Client: Which surface of the target does this nanobody cover?

Consultant: It covers a mostly helical face of a fungal HMG box domain-containing protein, where acidic side chains lie among hydrophobic ones. All structures and binding outcomes discussed here come from computation rather than measurement.

Client: Here is the target: MPKDETKRPRDRKKKDPNAPKRAMSAYMFFANEQRETVREENPGIAFGQVGKVLGEKWRALTTEEKAPYEKMAQDDKKRYEADKAKYNGTV

And here is the starting nanobody: EVQLVESGGGLVQPGRSLTLSCAASGFTGGIMYMGWYRQAPGKQRELVAAIRILRIKYADSVKGRFTISRDNAKNSIYLQMNSLRPEDTALYYCAAKEFYNPDKRYWGQGTQVTVSS

Co-folded model of the target and the binder:
Amino acid sequence: MPKDETKRPRDRKKKDPNAPKRAMSAYMFFANEQRETVREENPGIAFGQVGKVLGEKWRALTTEEKAPYEKMAQDDKKRYEADKAKYNGTV
Amino acid sequence: EVQLVESGGGLVQPGRSLTLSCAASGFTGGIMYMGWYRQAPGKQRELVAAIRILRIKYADSVKGRFTISRDNAKNSIYLQMNSLRPEDTALYYCAAKEFYNPDKRYWGQGTQVTVSS
């Protein structure tokens, strides 16, 4: 929640189709991969409860099991910084 | 453009083995998972095997007979099908999802496996 929101119009940044996609966290990679599985294993699960189950599954992973997702997040941060530099540097 | 290209289908006798291959190309984001589905005449398409980051999942009907594997260097998956039965006869589809579009599933055109005679 940047304290600069009044200096940069959020609507302009959010609506620009050329703006780079924000970097995804390790948890976001895990959650996107596992959401379908959680719904399949829990038929009829309420929409709001899917996130709770995903969070519980994430916290139960070992450090070794989290490592590939952490690697993905590190690589995506590098992708985002590169994309952001190109996007801003053409001004 | 995203493409999934299956190969390796054919006609085989019961009890024999067959290997399916699927090569993925055109994905700009990471591939979240790849897998095999099949559809027999008059039946709904069903999951056969999927390979994700940490886990492999098999349909109960193929456990112990089929093995999915992945070659990350080639963005390819394989399905080793042993002890084939007439009930395994189906059109086999490769499927994949990528991380940046988690709601979109991509499909190949399918490869026919027929277990007969």

Numbering runs sequentially along each chain, without an antibody scheme. Every mutation is made in the binder, on the best design so far, called the template. What happens in the first trial, Ile53 to Gly?

Consultant: The modelled interaction gets weaker. Ile53, in CDR2, hydrogen-bonds through its backbone to target Glu33 and rests against Glu33, Pro68, Tyr69 and Met72. The mutant has no reliable pose, but glycine presumably leaves that patch uncovered.

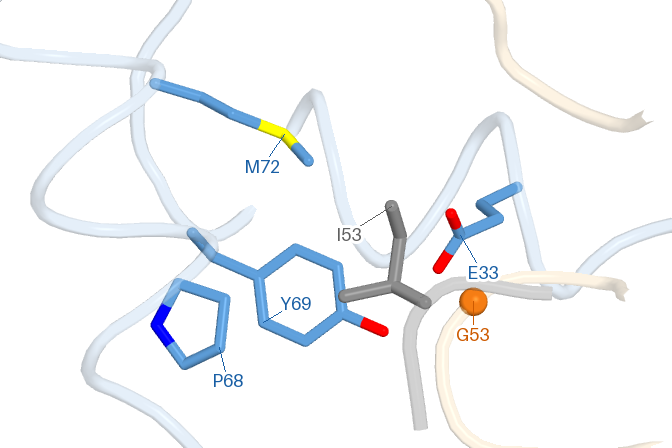
Ile53 to Gly beside target Glu33, Pro68, Tyr69 and Met72, with the old side chain gray, the new orange and target residues blue. Throughout, dashed lines are the polar contacts of just the one model drawn; the description keeps to bonds found in a majority of the models.

Client: What about Ile53 to Arg with Lys57 to Tyr?

Consultant: That pair is far inferior by the score. It puts a long, charged side chain at a largely hydrophobic contact and removes the charge that pairs CDR2's Lys57 with target Glu40. Either could hurt, and the binder's new placement is uncertain.

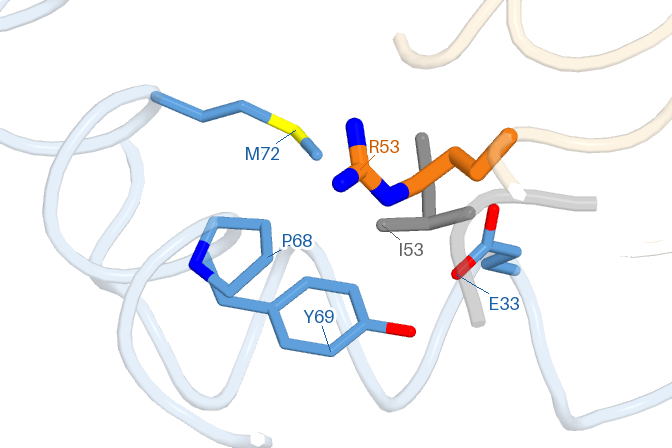
Ile53 to Arg, with target Glu33, Pro68, Tyr69 and Met72.

Client: And Leu54 to Asn with Phe99 to Leu?

Consultant: The modelled interaction weakens. In the template, CDR2's Leu54 lies against target Leu61, Glu65 and Tyr69, while CDR3's Phe99 meets target Phe29 and Met72. Both mutations plausibly reduce hydrophobic burial, though no dependable structure emerges.

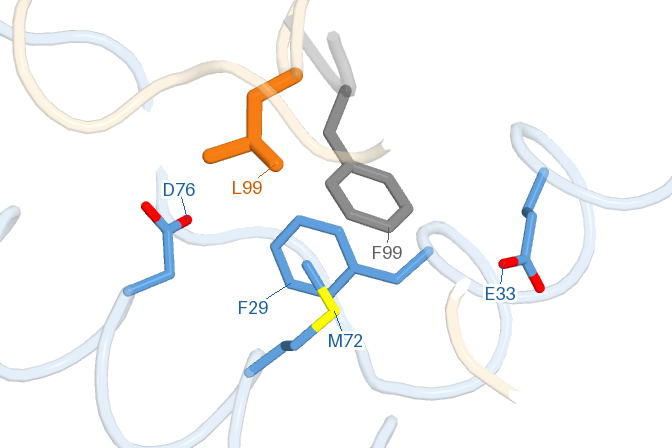
Phe99 to Leu near target Phe29, Glu33, Met72 and Asp76.

Client: How does Arg52 to Gly fare with Phe99 to Leu?

Consultant: It is inferior by the score. Glycine cannot reproduce the salt bridge from CDR2's Arg52 to target Glu36, or its packing against Glu33. The new contacts are unresolved, and the two mutations cannot be separated here.

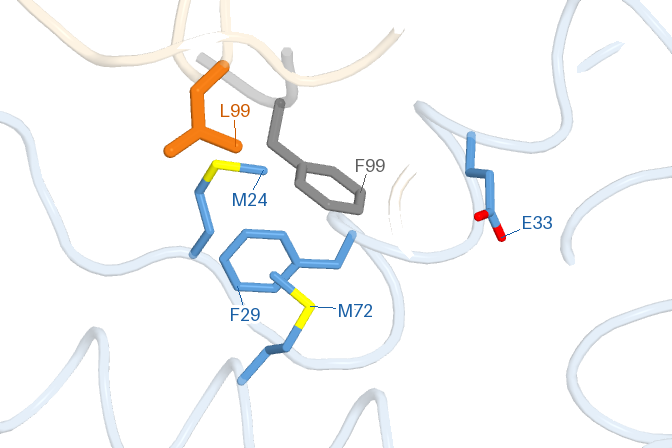
Phe99 to Leu among target Met24, Phe29, Glu33 and Met72.

Client: What does Asn101 to Glu do?

Consultant: The modelled interaction is essentially unchanged. Neither side chain at this CDR3 position keeps a lasting contact with the target, and the template retains asparagine.

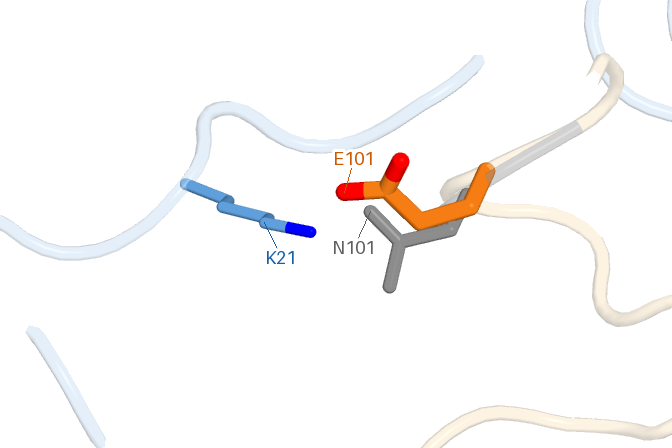
Asn101 to Glu, shown with target Lys21.

Client: What about Arg52 to Lys with Phe99 to Leu?

Consultant: The modelled interaction gets weaker. Lysine keeps the charge that pairs with target Glu36 but has a shorter reach, while leucine lacks the ring that meets Phe29 and Met72. Without a trustworthy pose, the cause stays open.

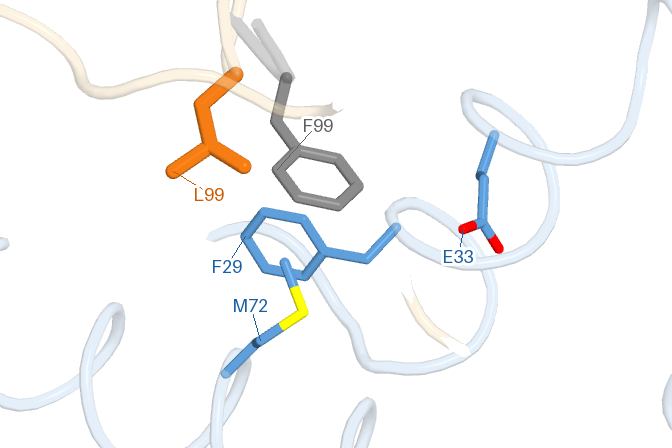
Phe99 to Leu beside target Phe29, Glu33 and Met72.

Client: And Ile53 to Leu with Arg105 to Tyr?

Consultant: By the score, this is inferior. Leucine branches differently and may fit less well by target Pro68 and Tyr69, and tyrosine cannot form the salt bridge from CDR3's Arg105 to target Glu36. This is inference, since the mutant cannot be placed confidently.

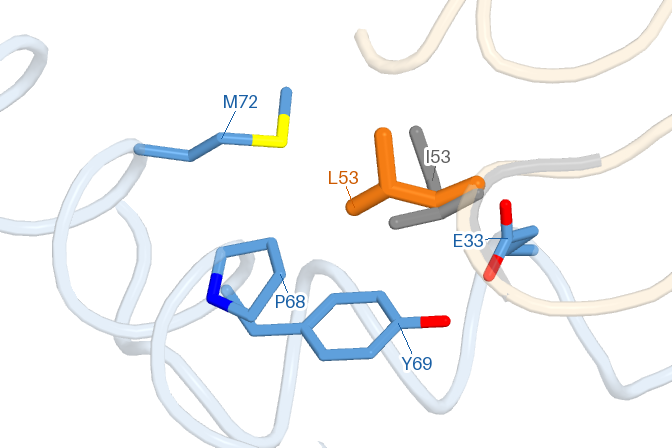
Ile53 to Leu, with target Glu33, Pro68, Tyr69 and Met72.

Client: How about Gly30 to Tyr with Tyr100 to Arg?

Consultant: The modelled interaction gets stronger, and this becomes the template. In CDR1, Gly30 has no stable contact, whereas Tyr30 lies against target Phe29 and Met72 and hydrogen-bonds to Asp75. In CDR3, Tyr100 touches target Lys21, Met24 and Asp76, hydrogen-bonding to the last. Arg100 keeps target Met24, forms a salt bridge with Asp76 and hydrogen-bonds to the Arg22 backbone, despite the like charge of Arg79 nearby. Both mutations look useful, but neither is tested alone.

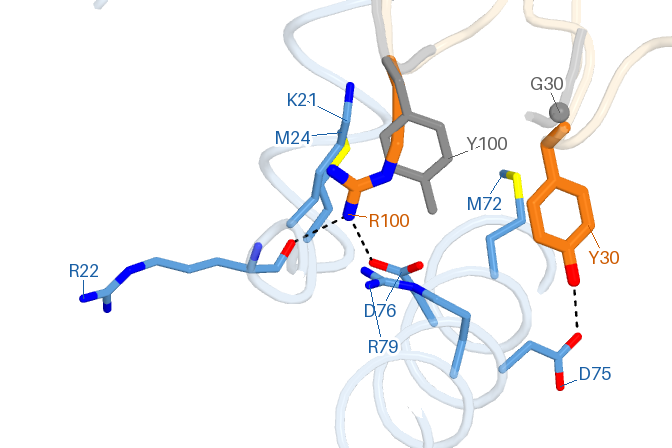
Gly30 to Tyr and Tyr100 to Arg, with target Arg22, Met24, Met72, Asp75, Asp76 and Arg79.

Client: What does Ile53 to Thr do?

Consultant: It is superior by the score and joins the template. Threonine gives up packing against target Glu33 and Met72, but keeps Pro68, Tyr69 and the backbone hydrogen bond, and adds a side-chain hydrogen bond to Glu33. Branched like isoleucine but carrying a hydroxyl, it seems suited to this border between hydrophobic and acidic surfaces.

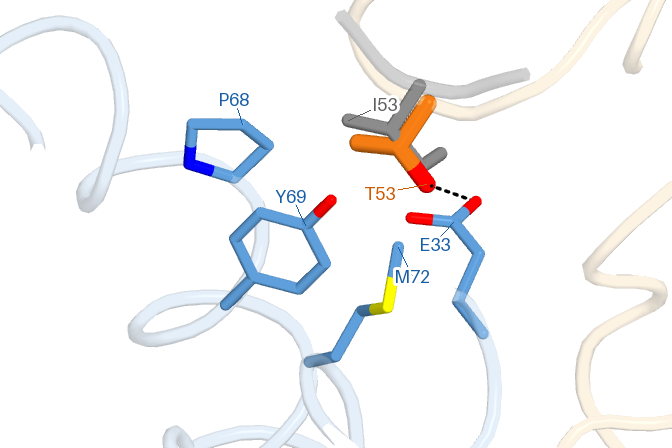
Ile53 to Thr near target Glu33, Pro68, Tyr69 and Met72.

Client: And Arg52 to Gly with Lys97 to Asn?

Consultant: The modelled interaction strengthens, so both carry forward. Arg52 and CDR3's Lys97 each lose a salt bridge to target Glu36. Gly52 only grazes target Glu33, and Asn97 holds no persistent contact. However, binder Tyr33 now settles against target Glu33 and hydrogen-bonds to its backbone. Removing bulk may allow this, but Gly52 also appears in an earlier inferior pair, so context or the partner mutation probably matters.

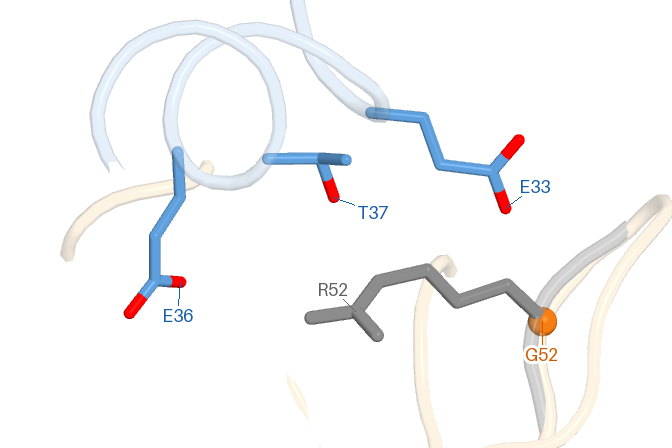
Arg52 to Gly beside target Glu33, Glu36 and Thr37.

Client: What about Asn97 to Arg with Phe99 to Leu?

Consultant: The pair is inferior by the score. Arg97 restores a salt bridge to target Glu36, but Leu99 loses target Met72, which binder Thr53 now touches. Binder Tyr30 and Tyr33 lose their hydrogen bonds, and binder Met32 leaves target Glu33. The bridge apparently cannot compensate.

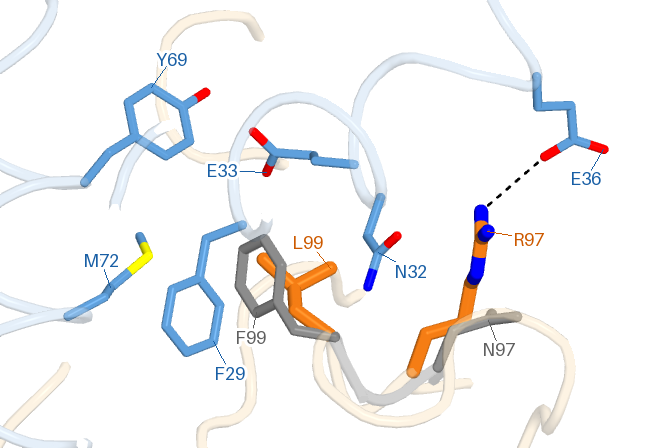
Asn97 to Arg and Phe99 to Leu, with target Phe29, Glu33, Glu36 and Met72.

Client: And Phe99 to Leu alone?

Consultant: The modelled interaction gets weaker. Leucine still touches target Phe29, Glu33 and Met72 and keeps the backbone hydrogen bond to Asn32, yet binder Tyr33 loses its hold on target Glu33. The larger, flat ring probably fills this site better and supports neighbouring contacts.

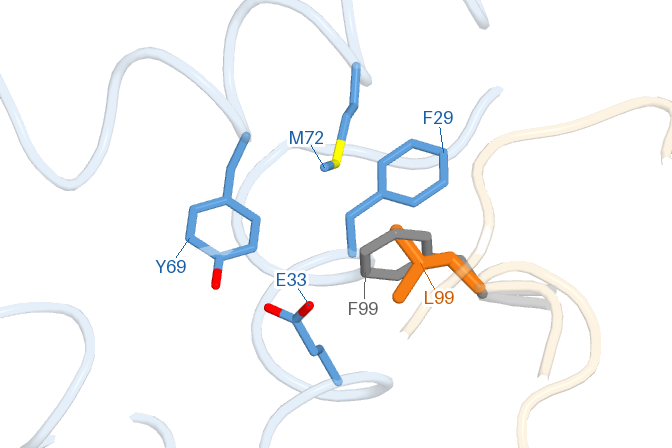
Phe99 to Leu among target Phe29, Glu33, Tyr69 and Met72.

Client: How does Ile56 to Thr fare with Asn101 to Glu?

Consultant: It is about level by the score, so the template stays. Neither position, in CDR2 and CDR3 respectively, engages the target steadily before or after. Binder Tyr33 loses target Glu33 and binder Leu54 loses target Leu61, so such losses alone do not explain an outcome.

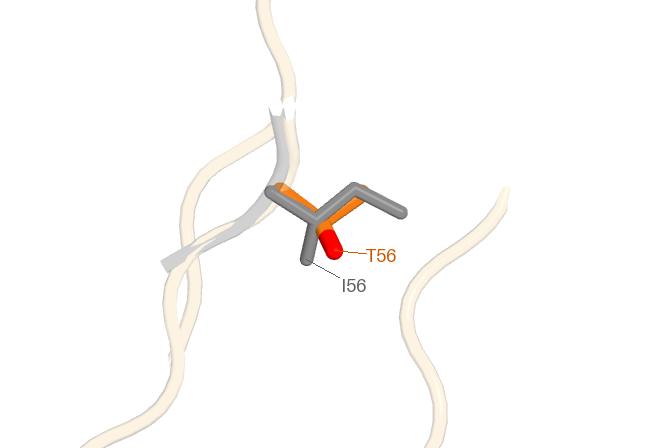
Ile56 to Thr, with no target residue close enough to draw.

Client: What about Phe99 to Leu with Asn101 to Glu?

Consultant: The modelled interaction weakens. Glu101 gains a salt bridge to target Lys21 and Leu99 keeps phenylalanine's partners, but binder Tyr30 slips off target Phe29. The added charge pair seems not to make up for the missing ring.

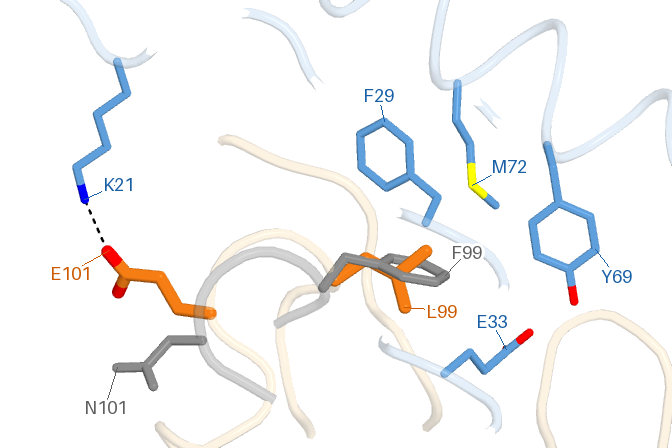
Phe99 to Leu and Asn101 to Glu, with target Lys21, Phe29, Glu33 and Met72.

Client: And Thr53 to Ile with Lys104 to Gln?

Consultant: This is inferior by the score. Isoleucine regains packing against target Glu33 and Met72 but forfeits the side-chain hydrogen bond. Binder Met32 gains target Asn32, while binder Tyr33 disengages and Tyr30 stops packing against target Asp75. Binder position 104, in CDR3, has no stable contact either way, making the lost hydroxyl the likelier cause.

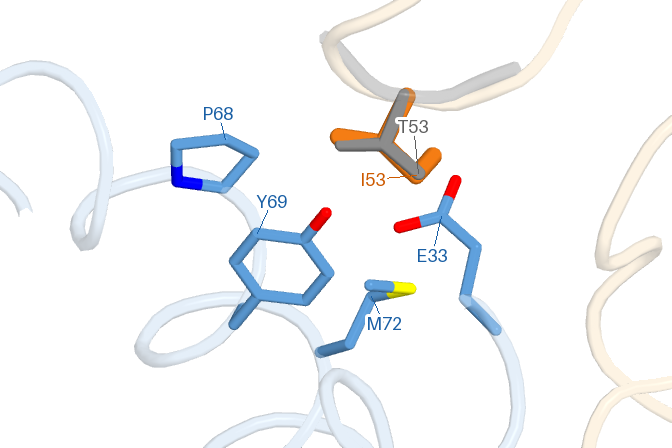
Thr53 to Ile beside target Glu33, Pro68, Tyr69 and Met72.

Client: What does Pro102 to Gln do?

Consultant: It makes the modelled interaction weaker. Glutamine keeps proline's contact with target Asn32 and adds a hydrogen bond to Arg35, so contacts do not explain the result. Proline's rigid ring may help hold CDR3 in shape.

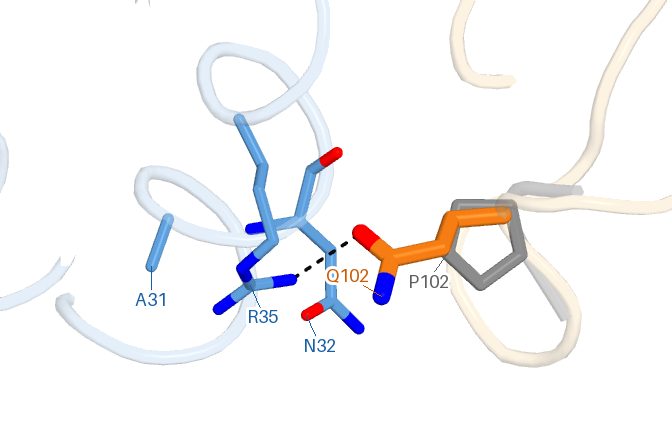
Pro102 to Gln near target Ala31, Asn32 and Arg35.

Client: How about Ile31 to Met with Phe99 to Leu?

Consultant: By the score, it is inferior. Neither residue at CDR1 position 31 holds on to the target. Leu99 loses target Glu33, binder Tyr30 loses target Phe29, and binder Arg100 loses target Lys21. Leucine alone could account for the decline.

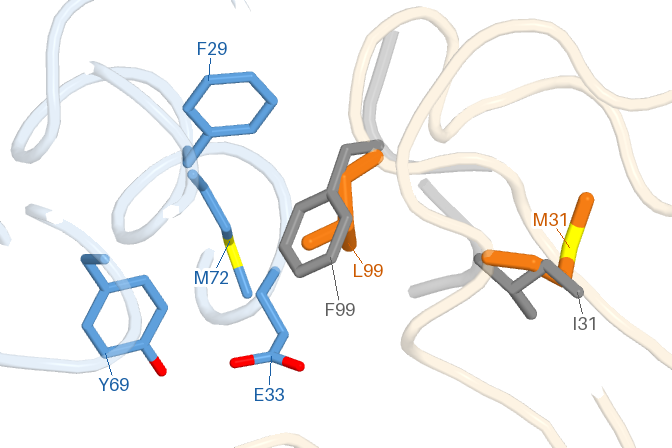
Ile31 to Met and Phe99 to Leu, with target Phe29, Glu33, Tyr69 and Met72.

Client: And Tyr33 to Glu with Phe99 to Leu?

Consultant: The modelled interaction gets far weaker. Leu99 keeps the same partners, but binder Tyr30 leaves target Phe29, and the new CDR1 glutamate loses tyrosine's packing and hydrogen bond with target Glu33. The drop exceeds that for leucine alone, plausibly because this acidic surface repels another negative charge.

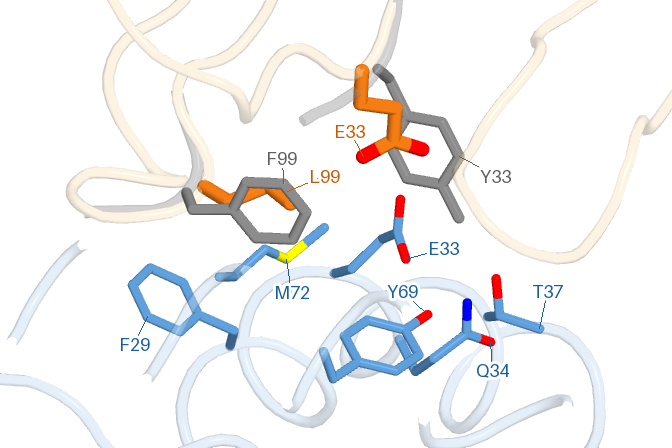
Tyr33 to Glu and Phe99 to Leu, with target Phe29, Glu33, Gln34, Thr37 and Met72.

Client: What about Met32 to Gln with Arg55 to Lys?

Consultant: That design is far inferior by the score. In CDR1, Gln32 keeps methionine's contact with target Glu33 and adds a hydrogen bond to the target's Asn32 backbone. In CDR2, Arg55 forms a salt bridge with target Glu41, whereas Lys55 merely brushes target Thr37. The lost bridge or the cost of burying a polar amide could be responsible.

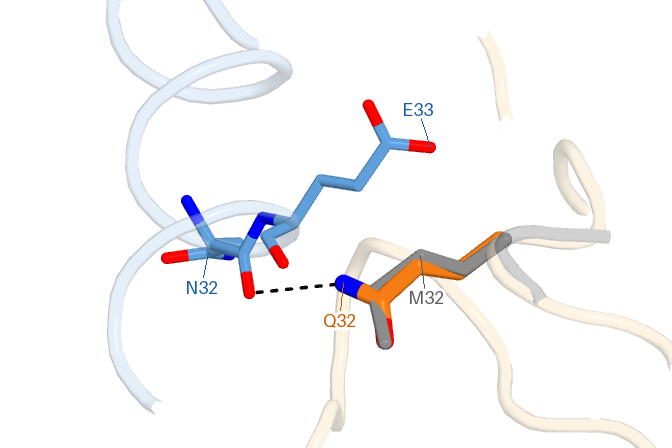
Met32 to Gln beside target Asn32 and Glu33.

Client: Which design is best overall?

Consultant: It is the template carrying Gly30 to Tyr, Arg52 to Gly, Ile53 to Thr, Lys97 to Asn and Tyr100 to Arg. It is far superior to the start by the score, with a confidently predicted interface.

Its sequence is: EVQLVESGGGLVQPGRSLTLSCAASGFTGYIMYMGWYRQAPGKQRELVAAIGTLRIKYADSVKGRFTISRDNAKNSIYLQMNSLRPEDTALYYCAANEFRNPDKRYWGQGTQVTVSS

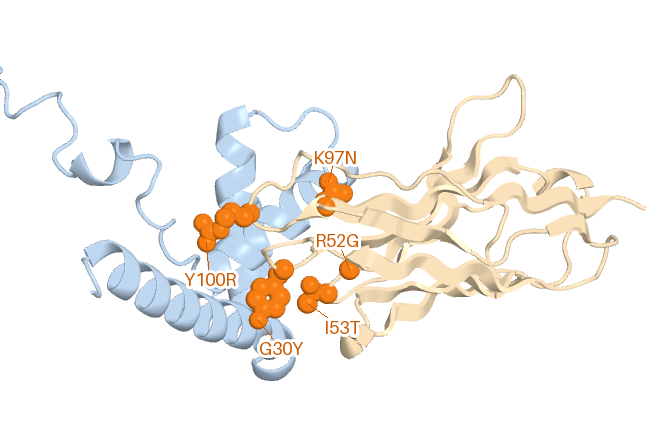
The whole final complex, with the target pale blue, the binder pale orange and side chains that differ from the start as orange spheres.

Client: So what does this target want from a binder?

Consultant: The predictions favor aromatic rings at binder positions 30 and 99, over target Phe29 and Met72, and a small, branched hydrogen-bond donor at binder position 53, facing target Glu33. The favored design also sets Met32 and Tyr33 against target Glu33, and Leu54 against target Leu61 and Tyr69. Its positive Arg55, Lys57 and Arg100 pair with target Glu41, Glu40 and Asp76 respectively, though these positions change only in paired mutations.

The predictions disfavor leucine at binder position 99, glycine at 53, glutamine in place of Pro102 and, apparently, an acid at 33. Salt bridges from positions 52 and 97 to target Glu36 appear dispensable, and added polar contacts seem worthwhile only when aromatic packing and loop shape are preserved.